# A Nanobody Against an Alphaproteobacterial Glyoxalase

The target is a glyoxalase from Alphaproteobacteria, and the binder is a nanobody (VHH) of 113 residues.

Target sequence: MQFDHIGVVVKTLRRGRDLLGPPLRIRAWTREWEDPVNKVHVQFGHDASGVCYELIAPLGEESPVALALKQKSRILNHVAYLVEDLAAERERLRDAHCLPIAEPNPAVAYGGRPIQFFMSPLSLIIELIEAPGHKHQILPEG

Starting nanobody sequence: QVQLVESGGGLVQPGRSLRLSCAASGYTIKGGWIAWYRQAPGKQRELVASINGGDQKNYADSVKGRFTISRDNGKNTVYLQMNSLKPEDTAVYYCNVFFSNYWGQGTQVTVSS

Co-folded model of the target and the binder:
């Protein structure tokens, strides 16, 4: 497994950049992605240490993250890892008592590669992404 | 305001069934990712079953084949049908909205002779 990002729920991507960027020294971001399948808008940036953050904004009121925003809960939402073999890693997570929440879904930010979420016994949400070697493309923005 | 209210718990003999309900208000269950957890005294909370916005369902190995999660969007309610109950199923059962830190108050299930 290779670490990919920490997911942070925000009201809008613009607000997320404005409020998370300065304190973490995130100065540039990927393009914005609209993901109708997962009902979110996402965007990625790296802090000075190279840690990747994913901003996650709801796409519509049926978005799975809309409640988190209304209640200001689970704003620091999940950790995500790139894997070479999602099926194999799913079995390893099952043996560690992590329960998959859904079948794998395609994610536009990873070229349509499958992602899957798990709830750990500590209630930490873990995302696995079958996109080995994926690198987020940071854009030079003003 | 958002509320999740669990109900349907009780004291039952081994081998019997119970149906738990998680009724939501102020939050629309349709499209939601909902999980049932349980916690026995002195133990860590554990995931029992989950249902996502597309009605895909997953279960812990300890309950697979005995428990069924389902959703009724018309009643804004998620259910946990618990068949063939065992003493080790004794716990407080909670529903939780995935991607949020909102939990119901819990409902006690006790399985004993």
């Amino acid at each position: 497994m290779q670490f990919d990002h920490i997911g942070v729920v925000v009201k809008t991507l613009r607000r997320g950049r404005d409020l998370l960027g300065p304190p973490l020294r995130i100065r540039a971001w990927t393009r914005e992605w609209e993901d109708p399948v997962n009902k979110v808008h996402v965007q990625f940036g790296h802090d000075a240490s190279g840690v990747c953050y994913e901003l996650i904004a709801p796409l519509g009121e049926e978005s799975p993250v809309a409640l988190a925003l209304k209640q200001k809960s689970r704003i620091l939402n999940h950790v995500a890892y790139l894997v070479e073999d999602l099926a194999a890693e799913r079995e390893r997570l099952r043996d560690a008592h992590c329960l998959p929440i859904a079948e794998p879904n395609p994610a536009v930010a990873y070229g349509g590669r499958p992602i899957q979420f798990f709830m750990s016994p500590l209630s930490l949400i873990i995302e696995l992404i079958e996109a080995p070697g994926h690198k987020h493309q940071i854009l030079p923005e003003g | 305001q958002v509320q999740l209210v669990e109900s349907g718990g009780g004291l039952v003999q081994p081998g019997r069934s119970l149906r738990l309900s998680c009724a939501a208000s102020g939050y629309t269950i349709k499209g939601g990712w909902i999980a049932w957890y349980r916690q026995a005294p002195g133990k860590q909370r554990e995931l029992v079953a989950s249902i996502n916005g597309g009605d895909q369902k997953n279960y812990a190995d300890s309950v697979k084949g005995r428990f069924t999660i389902s959703r009724d969007n018309g009643k804004n309610t998620v259910y946990l049908q618990m068949n063939s109950l065992k003493p080790e199923d004794t716990a407080v059962y909670y529903c939780n909205v995935f991607f949020s830190n909102y939990w119901g108050q819990g409902t006690q299930v006790t399985v004993s002779s």

Every structure and every binding outcome described here is a computational estimate based on predicted interfaces; none has been measured in the laboratory.

## CDR3 against the target's strands and loops

The first design carries N96A + F98W, two mutations in CDR3. Together they yield a binder that, compared to the parent sequence, is predicted to grip the target less firmly. In the parent, F98 lies against the target's I101, M119 and I125, while N96 makes only marginal contact with M119. The model does not place either new side chain reliably, so the new contacts cannot be read. One inference is that tryptophan, larger than phenylalanine, does not fit well in the space F98 occupies, but the pairing leaves the blame unassigned. The parent sequence stays as it was.

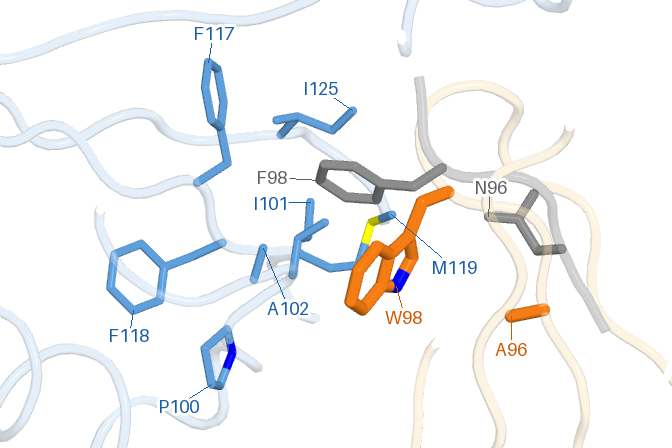
Close-up of N96A + F98W near the target's I101, M119 and I125, with the old side chains in gray, the new ones in orange and the target's residues in blue. The close-ups each come from a single predicted structure, whose polar contacts are dashed; the discussion ignores those that don't recur across predictions.

The next design combines S50D in CDR2 with F99S in CDR3. The binder bearing S50D + F99S is predicted to underperform the parent sequence by a wide margin. In the parent, the S50 side chain hydrogen bonds to the backbone of the target's P100 and the residue touches I101, while F99 covers the target's P64, V65, F117 and I125. Neither replacement has a dependable modelled position. Serine is probably too small to cover the nonpolar surface that F99 covers, though the new negative charge at position 50 may also contribute. Neither mutation is kept.

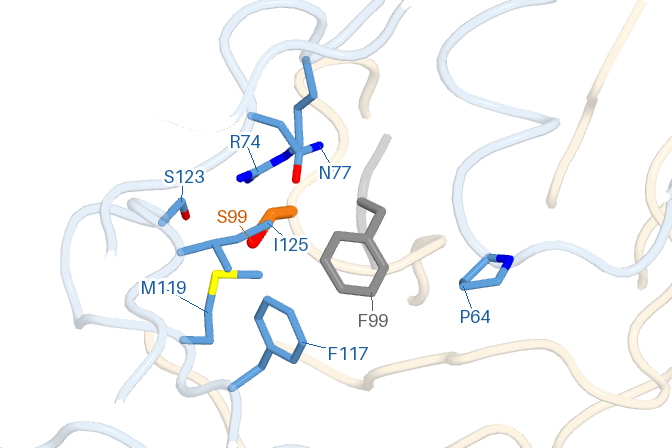
Close-up of F99S, laid onto the earlier design's pose, with the target's P64, F117, M119 and I125 among the residues drawn.

A single mutation follows, S100T in CDR3. The predicted binding call for S100T against the target is a loss. In the parent, S100 rests on the target's L67 and A68, and its backbone hydrogen bonds to R74. Threonine differs from serine by only one methyl group, and its modelled placement is too uncertain to show what changes. The contacts therefore do not explain the result, and S100 remains.

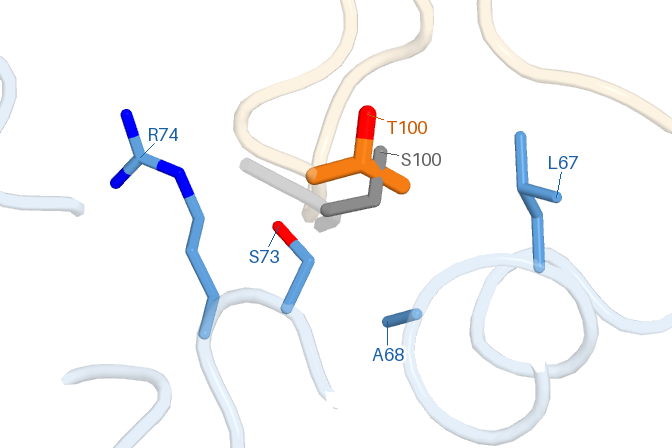
Close-up of S100T beside the target's L67, A68, S73 and R74.

Two CDR3 positions change together in F98W + S100W. This pair yields a binder that, compared to the parent sequence, is expected to grip the target far less firmly. F98 again gives up its place against the target's I101, M119 and I125, and S100 its place beside L67 and A68. The model settles on no clear position for either tryptophan. Two large rings in place of smaller side chains may simply be too bulky here, although the pair does not show which one costs more. The parent sequence is unchanged.

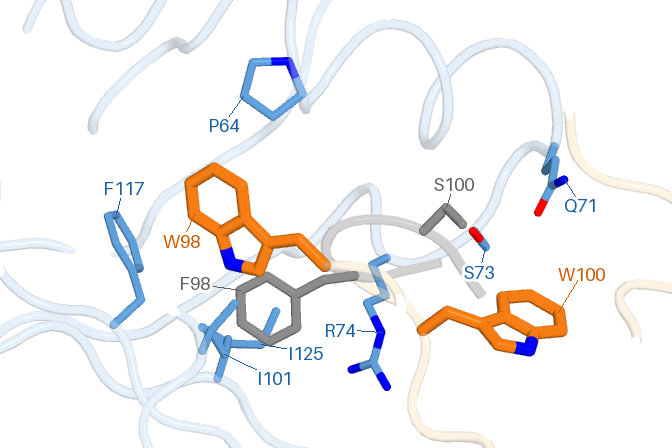
Close-up of F98W + S100W, with the target's Q71, R74, I101, F117 and I125 among the residues drawn.

## CDR2 against the target's 99–103 loop

N58F changes one residue in CDR2. The binder bearing N58F is predicted to outperform the parent sequence. Before the change, N58 touches the target's P100, and its side chain hydrogen bonds to the backbone of I101. Afterwards, F58 gives up that hydrogen bond but spreads over P100, I101, A102 and E103. A likely reason is that a broad aromatic ring covers this largely nonpolar stretch better than a small polar side chain does. N58F is the only mutation in this design, so the predicted gain belongs to it. F58 is carried forward into the parent sequence.

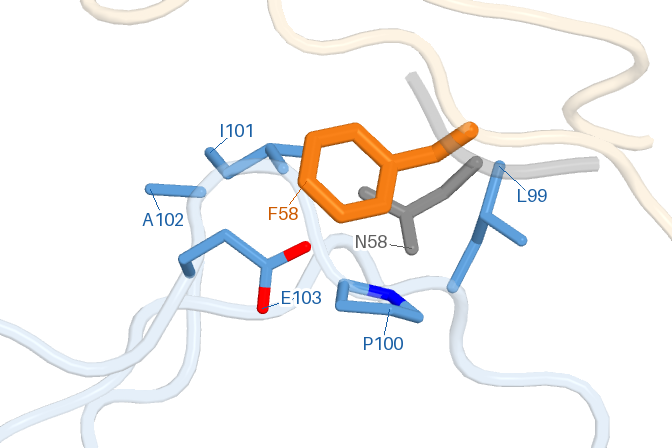
Close-up of N58F against the target's L99, P100, I101, A102 and E103.

## The CDR2 edge and the CDR3 aromatic

Q56K in CDR2 is joined by F99Y in CDR3. The predicted binding call for Q56K + F99Y against the target is a large loss. In the parent, the Q56 side chain hydrogen bonds to the backbone of the target's E103. F99 contacts P64, I101, F117 and I125, and its backbone hydrogen bonds to N77. The model gives no trustworthy position for K56 or Y99, so the contacts do not explain the loss or divide it between the two mutations. Q56 and F99 both stay.

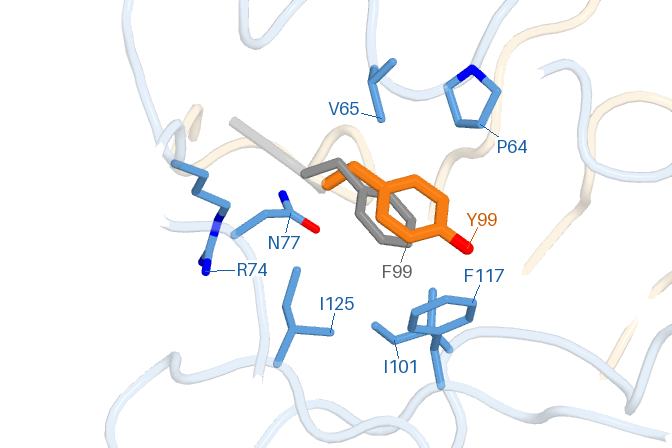
Close-up of F99Y, with the target's P64, N77, I101, F117 and I125 among the residues drawn.

I34L in CDR1 is paired with S100T in CDR3. The pair yields a binder that, compared to the parent sequence, is predicted to grip the target less firmly. Position 34 has no steady contact with the target before or after. At position 100, threonine keeps its contact with the target's L67 and its backbone hydrogen bond to R74, but loses contact with A68. That is a small change, and it does not fully account for the result. S100T also loses on its own in the starting sequence, which makes it a suspect here without clearing I34L. The parent sequence keeps I34 and S100.

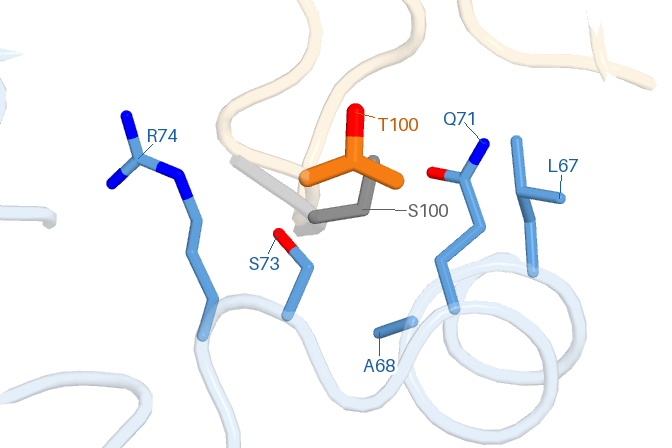
Close-up of S100T near the target's L67, A68, Q71, S73 and R74.

G53S places a side chain on a CDR2 glycine. The binder bearing G53S is predicted to underperform the parent sequence. G53 has no lasting contact with the target, and S53 gains only a faint one with the target's K39. Nothing in these contacts explains a loss, so the cause stays open. G53 is retained.

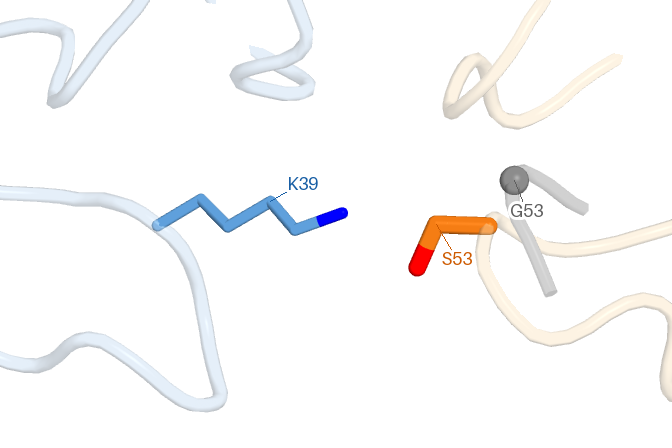
Close-up of G53S near the target's K39.

## CDR2 and CDR3 around the target's I101

S50P in CDR2 and F98I in CDR3 come together. The predicted binding call for S50P + F98I against the target is a gain. In the parent, S50 only grazes the target's P100 and I101, whereas P50 sits firmly against L99 and I101. F98 trades its contacts with I101 and M119 for a backbone hydrogen bond from I98 to the target's R74, and neighboring F99 loses its contact with I101. Nonpolar proline plausibly suits nonpolar L99 and I101 better than serine does, but the gain belongs to the pair. P50 and I98 join F58 in the parent sequence.

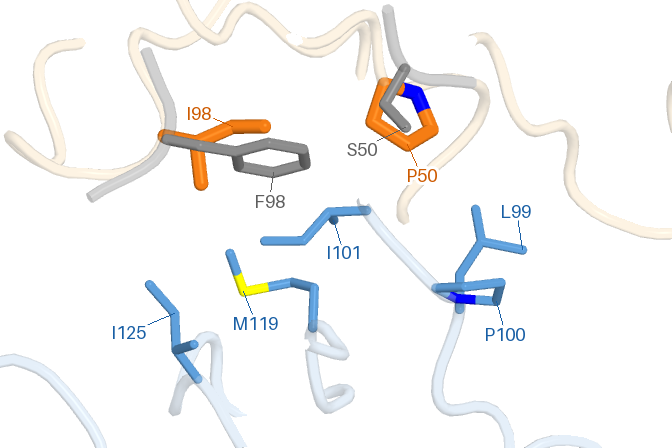
Close-up of S50P + F98I, with the target's L99, P100, I101, M119 and I125 drawn.

F58N in CDR2 is combined with S100R in CDR3. This pair yields a binder that, compared to the parent sequence, is predicted to grip the target far less firmly. F58 covers the target's L99, P100, I101, A102 and E103, while S100 touches L67 and its backbone hydrogen bonds to S73. Neither new side chain is placed with any certainty. Losing the broad ring at position 58 is a plausible contributor, since the reverse change is a predicted gain by itself, but long, charged R100 may matter as well. F58 and S100 remain.

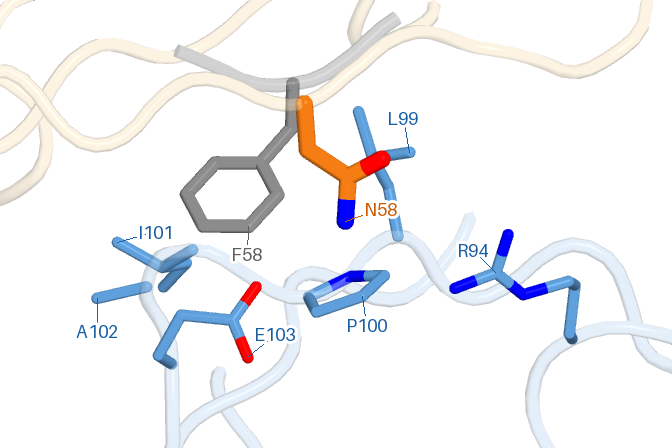
Close-up of F58N near the target's R94, L99, P100, I101, A102 and E103.

## CDR3 over the target's helix

K57T in CDR2 accompanies S100T in CDR3. The binder bearing K57T + S100T is predicted to outperform the parent sequence. Position 57 has no steady contact with the target in either form. T100 keeps its hold on the target's L67 but loses the backbone hydrogen bond to S73, which the backbone of neighboring N101 now makes instead. F99 also regains contact with I101. That added nonpolar contact may help, though the pair does not show which mutation matters. S100T is a predicted loss in two earlier designs, so its effect appears to depend on the surrounding sequence or on its partner. T57 and T100 are carried forward.

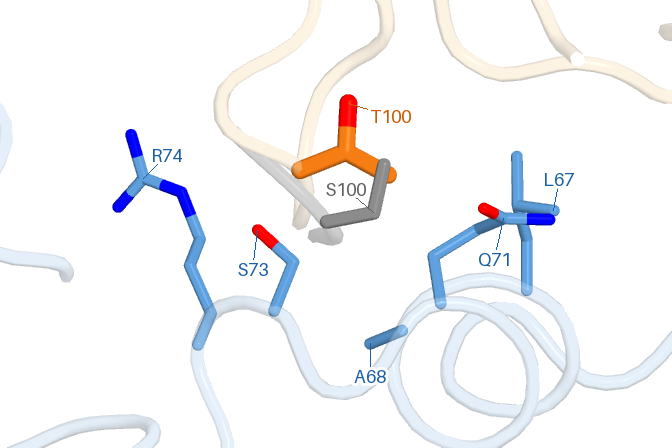
Close-up of S100T near the target's L67, A68, Q71, S73 and R74.

F58S in CDR2 and T100S in CDR3 are tried together. The predicted binding call for F58S + T100S against the target is a large loss. The S58 side chain hydrogen bonds to the backbone of the target's P100, but the broad contact with P100, I101, A102 and E103 is gone. Nearby, P50 loses L99, and the side chains of N52 and Q56 lose their hydrogen bonds to the backbones of I101 and E103. S100 adds A68 to its contact with L67, and N52 and F99 gain contacts with A102 and F117. The small polar serine probably cannot replace the coverage of F58, though T100S may share the blame. The parent sequence keeps F58 and T100.

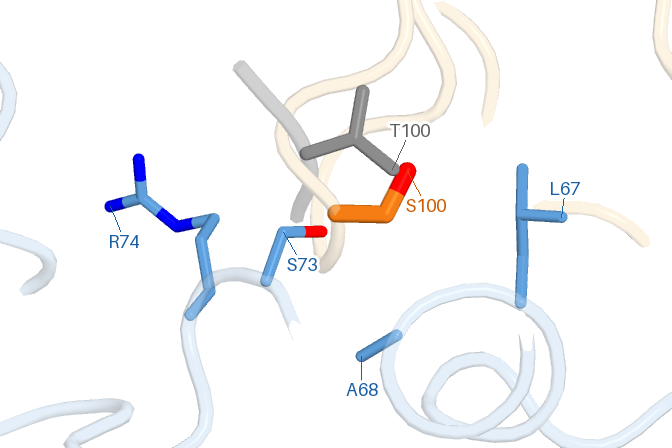
Close-up of T100S near the target's L67, A68, S73 and R74.

## The outer CDR3 and CDR1 contacts

G54N in CDR2 is joined by N101D in CDR3. The pair yields a binder predicted to grip the target just as firmly as the parent sequence does. Position 54 has no steady contact with the target in either form. At position 101, the backbone hydrogen bond moves from the target's S73 to Q71, while D101 still touches S73. V97 also gains contact with L67. These exchanges may roughly balance. With no predicted advantage, neither mutation is adopted.

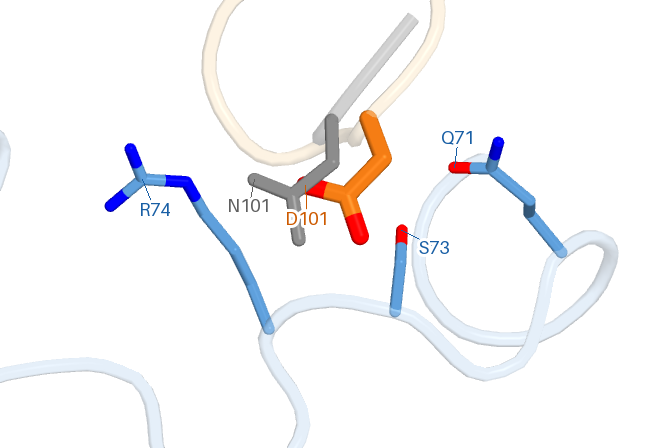
Close-up of N101D near the target's Q71, S73 and R74.

Y27W in CDR1 is paired with F99K in CDR3. The binder bearing Y27W + F99K is predicted to perform like the parent sequence. W27 keeps the contact that Y27 makes with the target's L67. K99 gives up P64 and I101, keeps I125 and gains N77, but brings its positive charge close to that of R74. V97 gains contact with L67, and N101 loses its backbone hydrogen bond to S73. The gains may offset the losses, but the contacts do not prove it. Y27 and F99 stay.

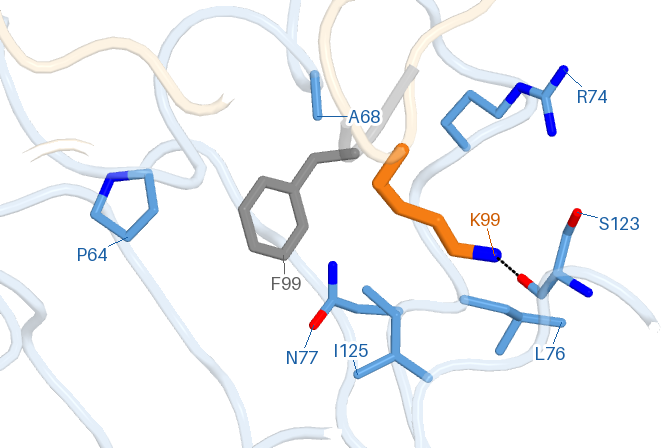
Close-up of F99K, with the target's P64, R74, N77 and I125 among the residues drawn.

F99Y now stands alone in CDR3. The predicted binding call for F99Y against the target is a loss. Y99 keeps F99's contacts with the target's P64 and I125, but exchanges I101 for N77. The missing I101 contact cannot be the whole explanation, because K99 also lacks it in a design predicted to match the parent. F99 is kept.

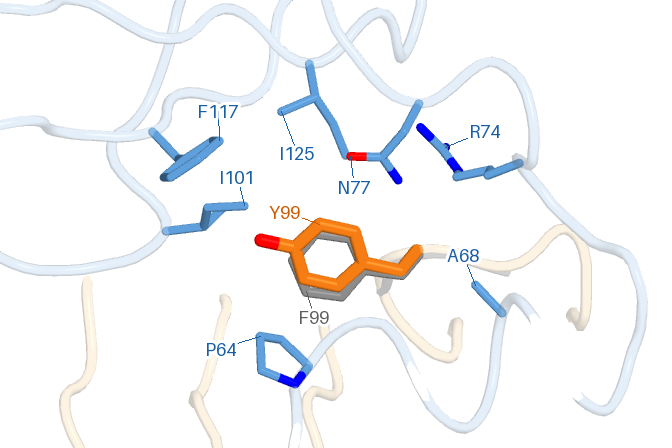
Close-up of F99Y, with the target's P64, N77, I101, F117 and I125 among the residues drawn.

## The complete interface

The best design overall is the parent sequence as it now stands, with S50P + K57T + N58F + F98I + S100T relative to the start. It is predicted to bind far better than the starting nanobody.

Final nanobody sequence: QVQLVESGGGLVQPGRSLRLSCAASGYTIKGGWIAWYRQAPGKQRELVAPINGGDQTFYADSVKGRFTISRDNGKNTVYLQMNSLKPEDTAVYYCNVIFTNYWGQGTQVTVSS

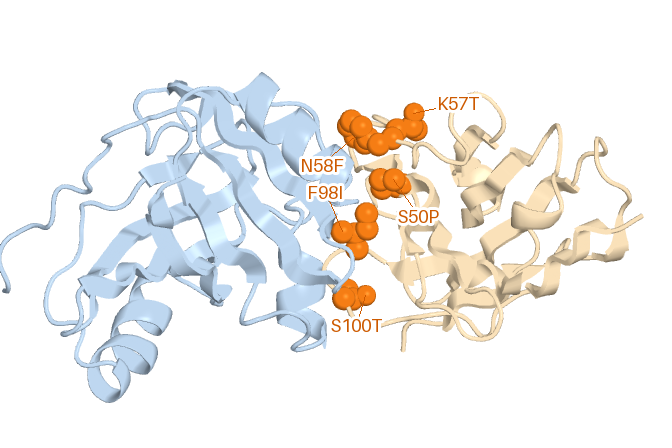
The whole final complex, with the target in pale blue, the binder in pale orange and the side chains that differ from the start as orange spheres.

## What this target wants from a binder

The predictions favor a broad aromatic at binder position 58, over the target's P100, I101, A102 and E103. This is the clearest lesson: N58F gains alone, and both designs that replace F58 with a small polar residue lose heavily, though each also changes position 100. Beside it, position 50 appears to suit nonpolar proline, against L99 and I101, but that gain is shared with F98I.

In CDR3, phenylalanine is the favored choice at position 99. Tyrosine loses there even alone, and serine loses in a pair; lysine is tolerated alongside Y27W. Position 98 accepts isoleucine in a winning pair, while tryptophan appears only in losing ones. Position 100 seems to want a small side chain near L67, with tryptophan and arginine best avoided. The choice between serine and threonine there depends on context.

Around these positions, the final model relies on Y27 against L67, W33 against P64, I101 and A102, and L47 against L99 and M119. It also keeps side-chain hydrogen bonds from N52 and Q56 to the target's backbone, and a salt bridge from D61 to R94. These are sensible features to preserve, although most are barely tested here. G53 deserves the same care, since adding even a small side chain there is a predicted loss that the contacts do not explain.